Engineer: This site mixes exposed hydrophobic side chains, positive charges and a loop offering backbone hydrogen bonds, and an antibody Fv has to suit them all. The target is the photolyase/cryptochrome alpha/beta domain of Xenopus laevis Cryptochrome DASH.

Target sequence: RVIICLLRNDLRLHDNEVLHWAHRNADQIVPLYCFDPRHYVGTHYFNFPKTGPHRLKFLLESVRDLRITLKKKGSNLLLRRGKPEEVIEDLVKQLGNVSAVTLHEEATKEETDVESAVKQACTRLGIKYQTFWGSTL

Starting Fv: VH: QVQLVQSGAEVKKPGASVKVSCKASGYNFTLNNMHWVRQAPGQGLEWMGRIDLLDDIIKYAPRLQDRVTMTRDTSTSTVYMELSSLRSEDTAVYYCARQHFFRIGDFYWGQGTTVTVSS VL: DVVMTQSPLSLPVTLGQPASISCKSSQSLVDIFGFSKLNWFQQRPGQSPRRLIYEVSNRSSGVPDRFSGSGSGTDFTLKISRVEAEDVGVYYCMQDHQDPDTFGQGTRLEIK

The two are predicted to dock like this:
């Protein structure tokens, strides 16, 4: 059984409830980070949104740090470009044995909209939507 | 346990084709990159290509791309490499190798398949 | 294609002594996340290859800690702190930064 762990602002993976729950409930976890195009207005560089070079660099460094931490634990981070709900739906269809999507709840409107869209996708796909409070930030 | 078991040795004539199979056991077949690497007698390793089983993306070495085809059968957890228009220079041991995307400390090779091309 | 150049191509070593193998790439192996995509493989006589090191310095499962990797950018080194009889074989560096994946020529390690 496979559980997708949608990681967004999960900067500390020690004591991460999402990863702990996924490890207890799956044979394979899939840590996932999505570069959501809705958050980045167009730029002619690399199809990235209209974001200053320093903000884009900071984002890439943050994603790099997250991947490094996961690799130190013997895992990895799957990177995708797209809306999280669409990326997740594609992954569920490709893998065929996904039992849940899990993530931390966030407070901003953009992240609440993502959570609603992901929840709706999980409902359509007949898979569990499991969230946790307690962002360490 | 994770094992890669390849099909048996083959002897072929120039101009023929060969299709080598590689059956993967163990964790999540679709979460792997499967590589094909060959080694001519007394020579080094030559990467032939890989298939990303999750995204169904196949990349071939440019030297071989018009003669090599890689396919998969998910129902049997098997990948295939077919090399056409065989030449004597294609005589080699052909290896499959498994690279799991999330178990990054794991990288495993099949036992190898000897293909001999002779007239 | 990224060219991988190993030196030496032949490496006789006395048992218990250190060994060092160099690998140079024709271009940087650093990806946009800062990972250098350099691997080391060992092939013992008559056996399939096995991976020793991935991403420059990380040991694969089951690899003894006498094997270590270092380097950055285009210059990389595999070290064996104390050579044992079972270390005889051919060592290959390989880059998986840019398609096609490419191997170095191999370094034959022998006990003298």
């Amino acid at each position: 059984r496979v559980i997708i762990c949608l990681l967004r602002n999960d900067l500390r993976l020690h004591d991460n409830e999402v990863l702990h729950w996924a490890h207890r409930n799956a044979d394979q976890i899939v840590p996932l980070y999505c570069f959501d195009p809705r958050h980045y207005v167009g730029t002619h560089y690399f199809n990235f949104p209209k974001t200053g070079p320093h903000r884009l660099k900071f984002l890439l460094e943050s994603v790099r740090d997250l991947r490094i931490t996961l690799k130190k634990k013997g895992s990895n981070l799957l990177l995708r470009r797209g809306k999280p709900e669409e990326v997740i739906e594609d992954l569920v269809k490709q893998l065929g044995n996904v039992s849940a999507v899990t993530l931390h709840e966030e407070a901003t409107k953009e992240e609440t909209d993502v959570e609603s869209a992901v929840k709706q996708a999980c409902t359509r796909l007949g898979i569990k939507y499991q969230t946790f409070w307690g962002s360490t930030l | 346990q994770v094992q890669l078991v390849q099909s048996g040795a083959e002897v072929k004539k120039p101009g023929a084709s060969v299709k080598v199979s590689c059956k993967a056991s163990g964790y999540n077949f679709t979460l792997n990159n499967m590589h094909w690497v060959r080694q001519a007698p007394g020579q080094g390793l030559e990467w032939m290509g890989r298939i990303d089983l999750l995204d169904d993306i196949i990349k071939y070495a440019p030297r071989l791309q018009d003669r090599v085809t890689m396919t998969r059968d998910t129902s049997t957890s098997t990948v295939y490499m077919e090399l056409s228009s065989l030449r004597s220079e294609d005589t080699a041991v052909y290896y499959c190798a498994r690279q799991h995307f999330f178990r990054i400390g794991d990288f495993y090779w099949g036992q190898g398949t000897t293909v001999t091309v002779s007239s | 294609d990224v060219v991988m150049t190993q030196s030496p191509l032949s490496l006789p070593v006395t048992l218990g002594q250190p060994a060092s193998i160099s690998c140079k790439s024709s271009q940087s192996l650093v990806d946009i996340f800062g990972f250098s995509k350099l691997n080391w493989f060992q092939q013992r006589p008559g056996q399939s290859p096995r991976r020793l090191i991935y991403e420059v310095s990380n040991r694969s499962s089951g690899v003894p800690d006498r094997f270590s990797g270092s380097g950055s950018g285009t210059d990389f080194t595999l070290k064996i702190s104390r050579v044992e009889a079972e270390d005889v074989g051919v060592y290959y560096c390989m880059q998986d930064h840019q398609d096609p994946d490419t191997f170095g020529q191999g370094t034959r390690l022998e006990i003298k």

Analyst: Every structure and effect here comes from a computed model of the interface, not from measurement. Numbering runs sequentially along each chain.

Engineer: Summarise what heavy-chain F101L/I104L does to binding.

Analyst: Predicted binding improves, making this mutant the incumbent. In CDR-H3, Leu101 gives up phenylalanine's packing against target Asn76, Leu77 and Leu78 but keeps its backbone hydrogen bond to Asn76. Leu104 stays against target Lys71 and gains a backbone hydrogen bond with Gly74. The loops may fit together better, though this comparison cannot separate the mutations.

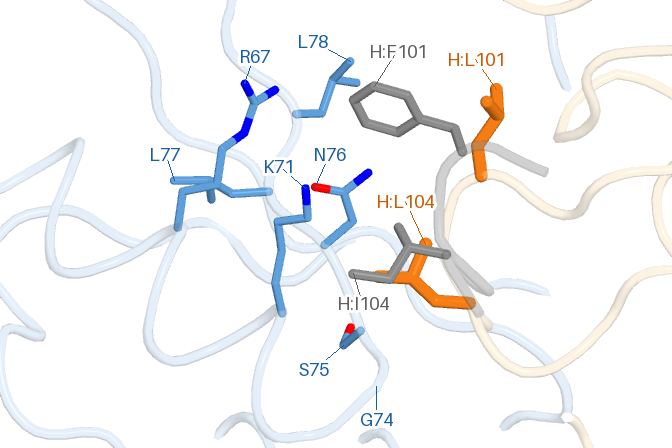
Heavy-chain F101L/I104L, old side chains gray and new ones orange, with target residues including Lys71, Gly74 and Asn76 in blue. Each close-up shows one of several predicted models, with close polar atoms joined by dashes; the text follows the consensus of the predictions, so the two can differ.

Engineer: Should I worry about light-chain F35Y?

Analyst: Yes, binding is predicted to worsen, so phenylalanine stays. Either ring in this CDR-L1 position meets target Ile68 and Lys71, while several heavy-chain contacts disappear. The local contacts don't explain the loss.

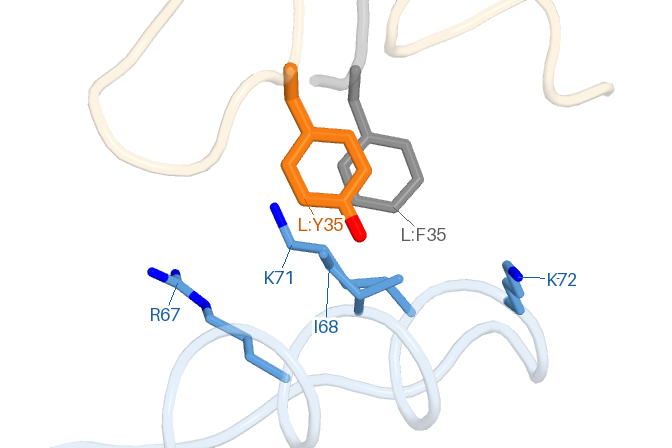
Light-chain F35Y beside target Arg67, Ile68 and Lys71.

Engineer: Does heavy-chain L101F push affinity up or down?

Analyst: Sharply down in the prediction, with no reliable docking arrangement. This reversal shows that heavy-chain Leu101 matters, at least alongside Leu104, where the loop perhaps cannot accommodate a ring. Leucine stays.

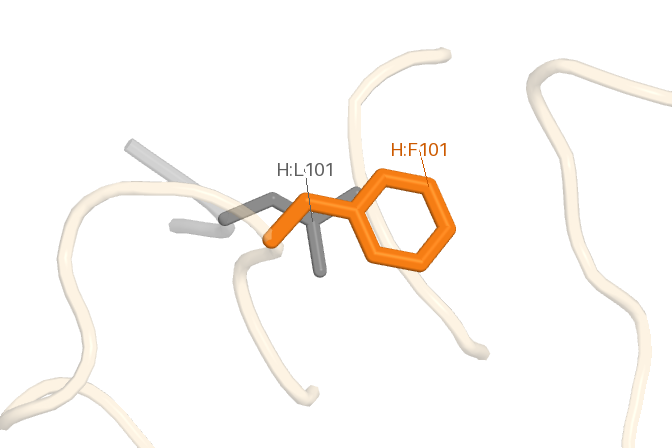
Heavy-chain L101F in close-up.

Engineer: Is heavy-chain L31M worth making?

Analyst: Probably not; predicted binding falls steeply. The incumbent's Leu31, in CDR-H1, nestles against target Val2, Gln28, Val30 and Leu95. With methionine the antibody cannot be placed confidently, so I can only infer that this patch prefers a branched, less flexible side chain.

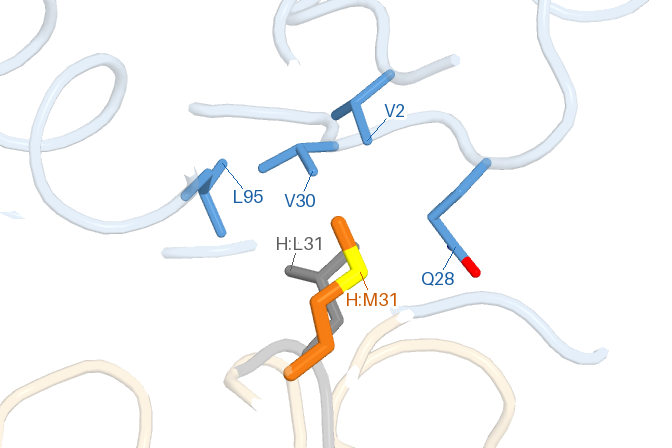
Heavy-chain L31M among target Val2, Gln28, Val30 and Leu95.

Engineer: What consequence does heavy-chain L31M/L104W have?

Analyst: Modelled binding becomes much weaker, and the incumbent stands. No dependable complex emerges. Tryptophan might crowd target Lys71, Gly74 and Ser75, where leucine fits, but L31M already does comparable harm alone.

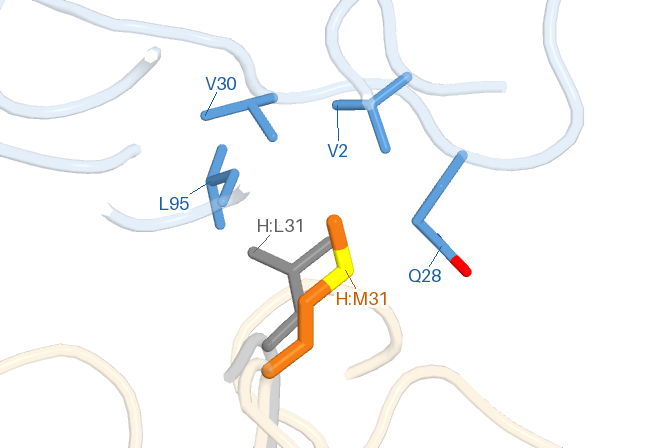
The heavy-chain L31M mutation of this pair, with target Val2, Gln28, Val30 and Leu95.

Engineer: Would heavy-chain L54N/H100T make a stronger or weaker binder?

Analyst: Far weaker by prediction, with no trustworthy placement, so neither mutation is kept. In the incumbent, Leu54 of CDR-H2 touches target Leu78, and His100 of CDR-H3 hydrogen-bonds to target Gln28. Asparagine is less hydrophobic and threonine has less reach; either could be responsible.

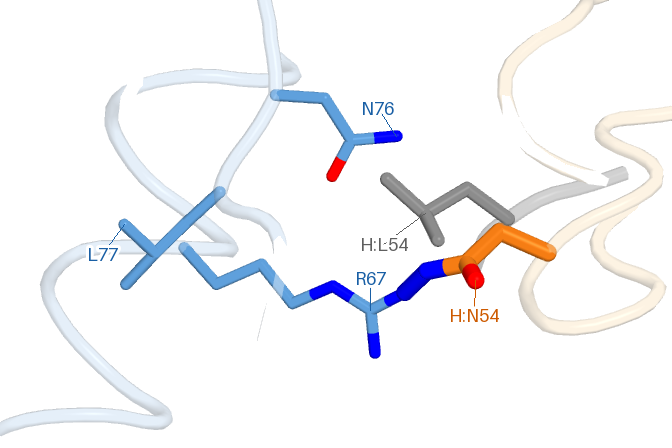
Heavy-chain L54N near target Arg67, Asn76 and Leu77, with the old binder laid onto the new pose.

Engineer: Sum up the effect of light-chain F33L.

Analyst: Greatly enhanced binding is predicted, and this becomes the incumbent. Phenylalanine lies against target Arg64 and Arg67, whereas leucine reaches Leu60 and Val63. The backbones of light-chain Leu33 and Gly34 also hydrogen-bond to target Arg64. The smaller side chain plausibly lets CDR-L1 settle onto the helix's hydrophobic surface.

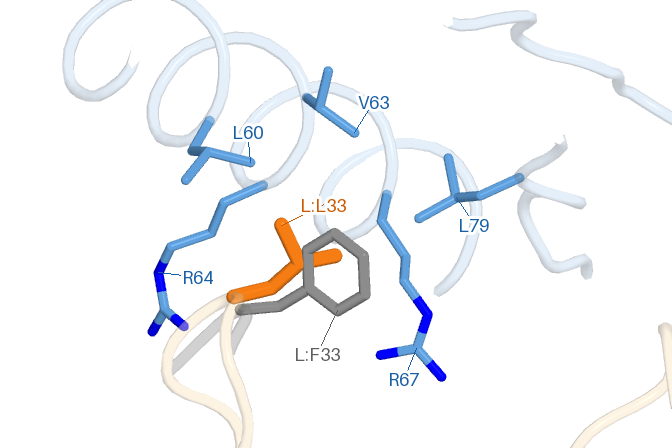
Light-chain F33L near target Leu60, Val63 and Arg64, with the old binder laid onto the new pose.

Engineer: Is light-chain I32E any cause for concern?

Analyst: No, it seems to leave predicted binding alone, and isoleucine stays. Contact at this position moves from target Leu60 to Phe46, while the heavy chain picks up contacts. Tolerance of a charge suggests the position is not tightly buried.

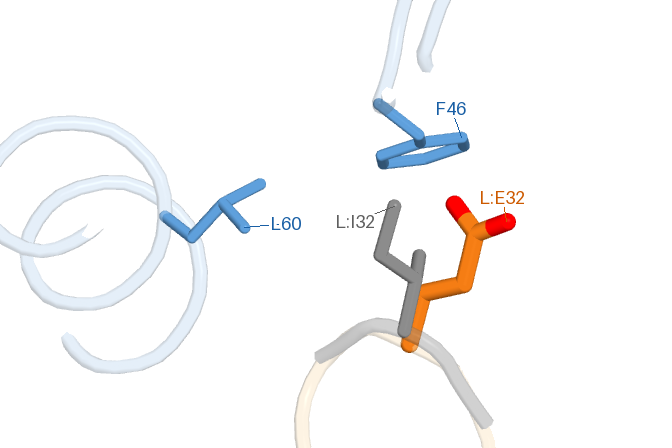
Light-chain I32E with target Phe46 and Leu60.

Engineer: Which way does heavy-chain L53N/D56S move affinity?

Analyst: Neither way, as modelled, so the incumbent remains. These CDR-H2 positions have no stable contact with the target before or after, and the gains and losses elsewhere apparently cancel.

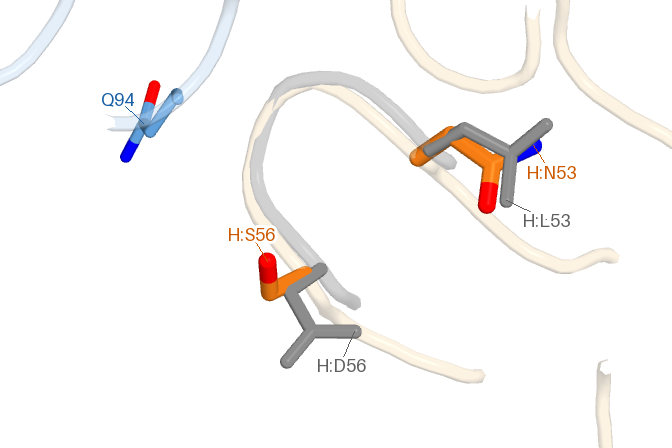
Heavy-chain L53N/D56S with target Gln94.

Engineer: I'm thinking about heavy-chain T30K. Worth it?

Analyst: Probably, yes. A gain in binding is predicted, and it joins the incumbent. Threonine in CDR-H1 only grazes target Gln94 and Leu95. Lysine donates a hydrogen bond to the Gln94 backbone, presumably thanks to its longer reach.

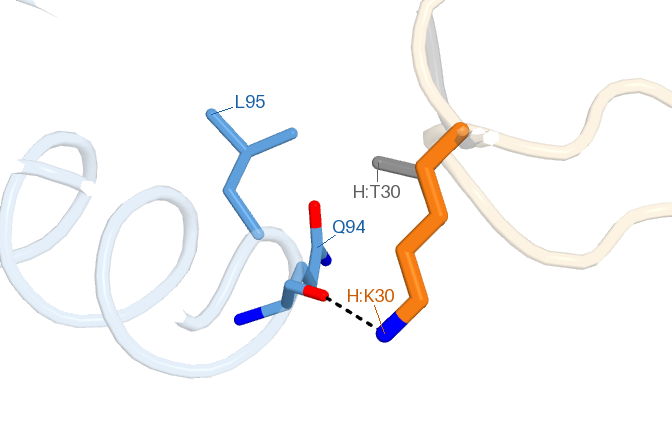
Heavy-chain T30K beside target Gln94 and Leu95.

Engineer: What does heavy-chain N28Q do to binding?

Analyst: Essentially nothing in the prediction, so it is not carried forward. Asparagine skims target Val2, Gln28 and Asn97. The longer glutamine rests against Val2, but losses elsewhere, including the bond from light-chain Gly34 to target Arg64, may offset that.

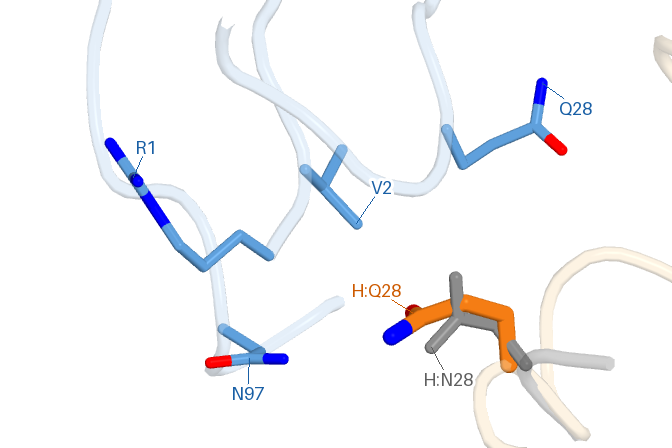
Heavy-chain N28Q near target Val2, Gln28 and Asn97.

Engineer: With light-chain F35Y/Y54W, would you call the binder stronger or weaker?

Analyst: Much weaker, as computed; the incumbent holds. Tyr35 hydrogen-bonds to the backbone of target Ile68 but loses phenylalanine's packing against Arg64 and Arg67. Framework Trp54 meets target Lys71 and Gly74, where tyrosine only brushed Lys71. Meanwhile, heavy-chain Leu54 loses target Leu78 and Leu95, so the new contacts may come at the cost of shifting the antibody. Tryptophan's own share is unclear.

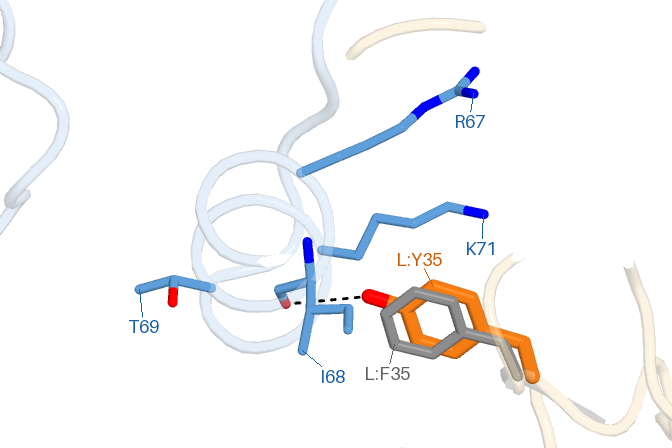
Light-chain F35Y near target Arg67, Ile68 and Lys71, with the old binder laid onto the new pose.

Engineer: Summarise the consequence of heavy-chain F102Q.

Analyst: Slightly enhanced binding is expected, enough to make it the incumbent. This CDR-H3 residue keeps its contact with target Val30 and its backbone pairing with Asn76, but releases Pro31 and Leu78. Heavy-chain Leu31 regains target Val30. The ring appears dispensable, though the contacts don't clearly explain the small gain.

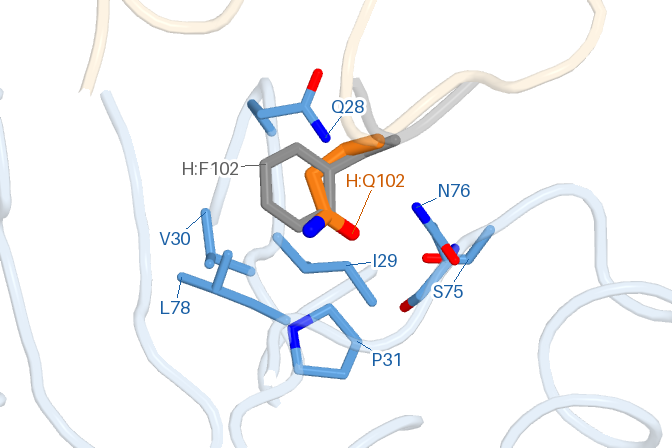
Heavy-chain F102Q among target Val30, Pro31, Asn76 and Leu78.

Engineer: Should I worry about H100Q/L33M, on the heavy and light chains respectively?

Analyst: Yes, binding is predicted to worsen greatly, and both are dropped. Heavy-chain Gln100 loses histidine's hydrogen bond to target Gln28. Light-chain Met33 keeps the backbone bond to target Arg64 but trades Leu60 and Val63 for Leu79. Heavy-chain Lys30 also loses its bond to target Gln94. Either mutation could drive the decline.

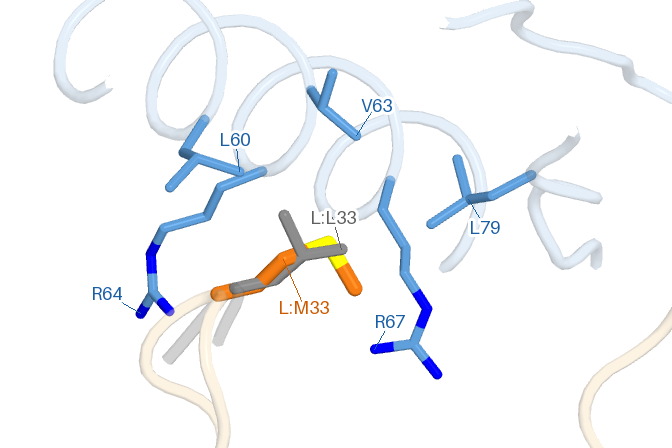
Light-chain L33M with target Leu60, Val63, Arg64 and Leu79.

Engineer: Which design ranks best overall?

Analyst: The one with heavy-chain T30K/F101L/F102Q/I104L and light-chain F33L. It is predicted to bind far better than the start, with a confidently modelled interface.

Its sequence: VH: QVQLVQSGAEVKKPGASVKVSCKASGYNFKLNNMHWVRQAPGQGLEWMGRIDLLDDIIKYAPRLQDRVTMTRDTSTSTVYMELSSLRSEDTAVYYCARQHLQRLGDFYWGQGTTVTVSS VL: DVVMTQSPLSLPVTLGQPASISCKSSQSLVDILGFSKLNWFQQRPGQSPRRLIYEVSNRSSGVPDRFSGSGSGTDFTLKISRVEAEDVGVYYCMQDHQDPDTFGQGTRLEIK

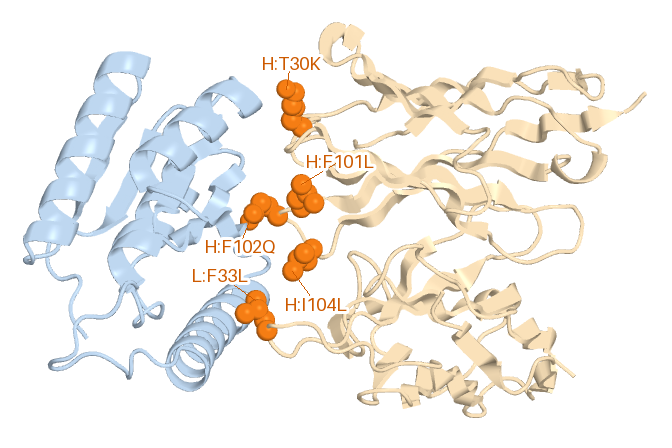
The whole final complex, target pale blue and binder pale orange, with side chains that differ from the start as orange spheres.

Engineer: So what does this target want from a binder?

Analyst: The predictions favor leucine on its hydrophobic patches: light-chain Leu33 against target Leu60 and Val63, heavy-chain Leu31 against target Val30 and Leu95, and probably heavy-chain Leu54 against target Leu78, Leu91 and Leu95. Around target Asn76 they favor backbone hydrogen bonds from heavy-chain Leu101 and Gln102, with Leu104 alongside; glutamine's edge over phenylalanine is slight.

Polar contacts complete the modelled interface. Heavy-chain Lys30 reaches the backbone of target Gln94, and heavy-chain His100 and Arg103 bond to target Gln28. Acidic residues meet the positive charges, heavy-chain Asp55 at target Arg80 and light-chain Glu55 at target Arg67 and Lys71, though no mutant tests them.

The predictions disfavor methionine at heavy-chain 31, phenylalanine at heavy-chain 101 alongside Leu104, phenylalanine at light-chain 33, and tyrosine in place of light-chain Phe35. A bigger side chain or an extra hydrogen bond seems useful only if the rest of the antibody stays well seated.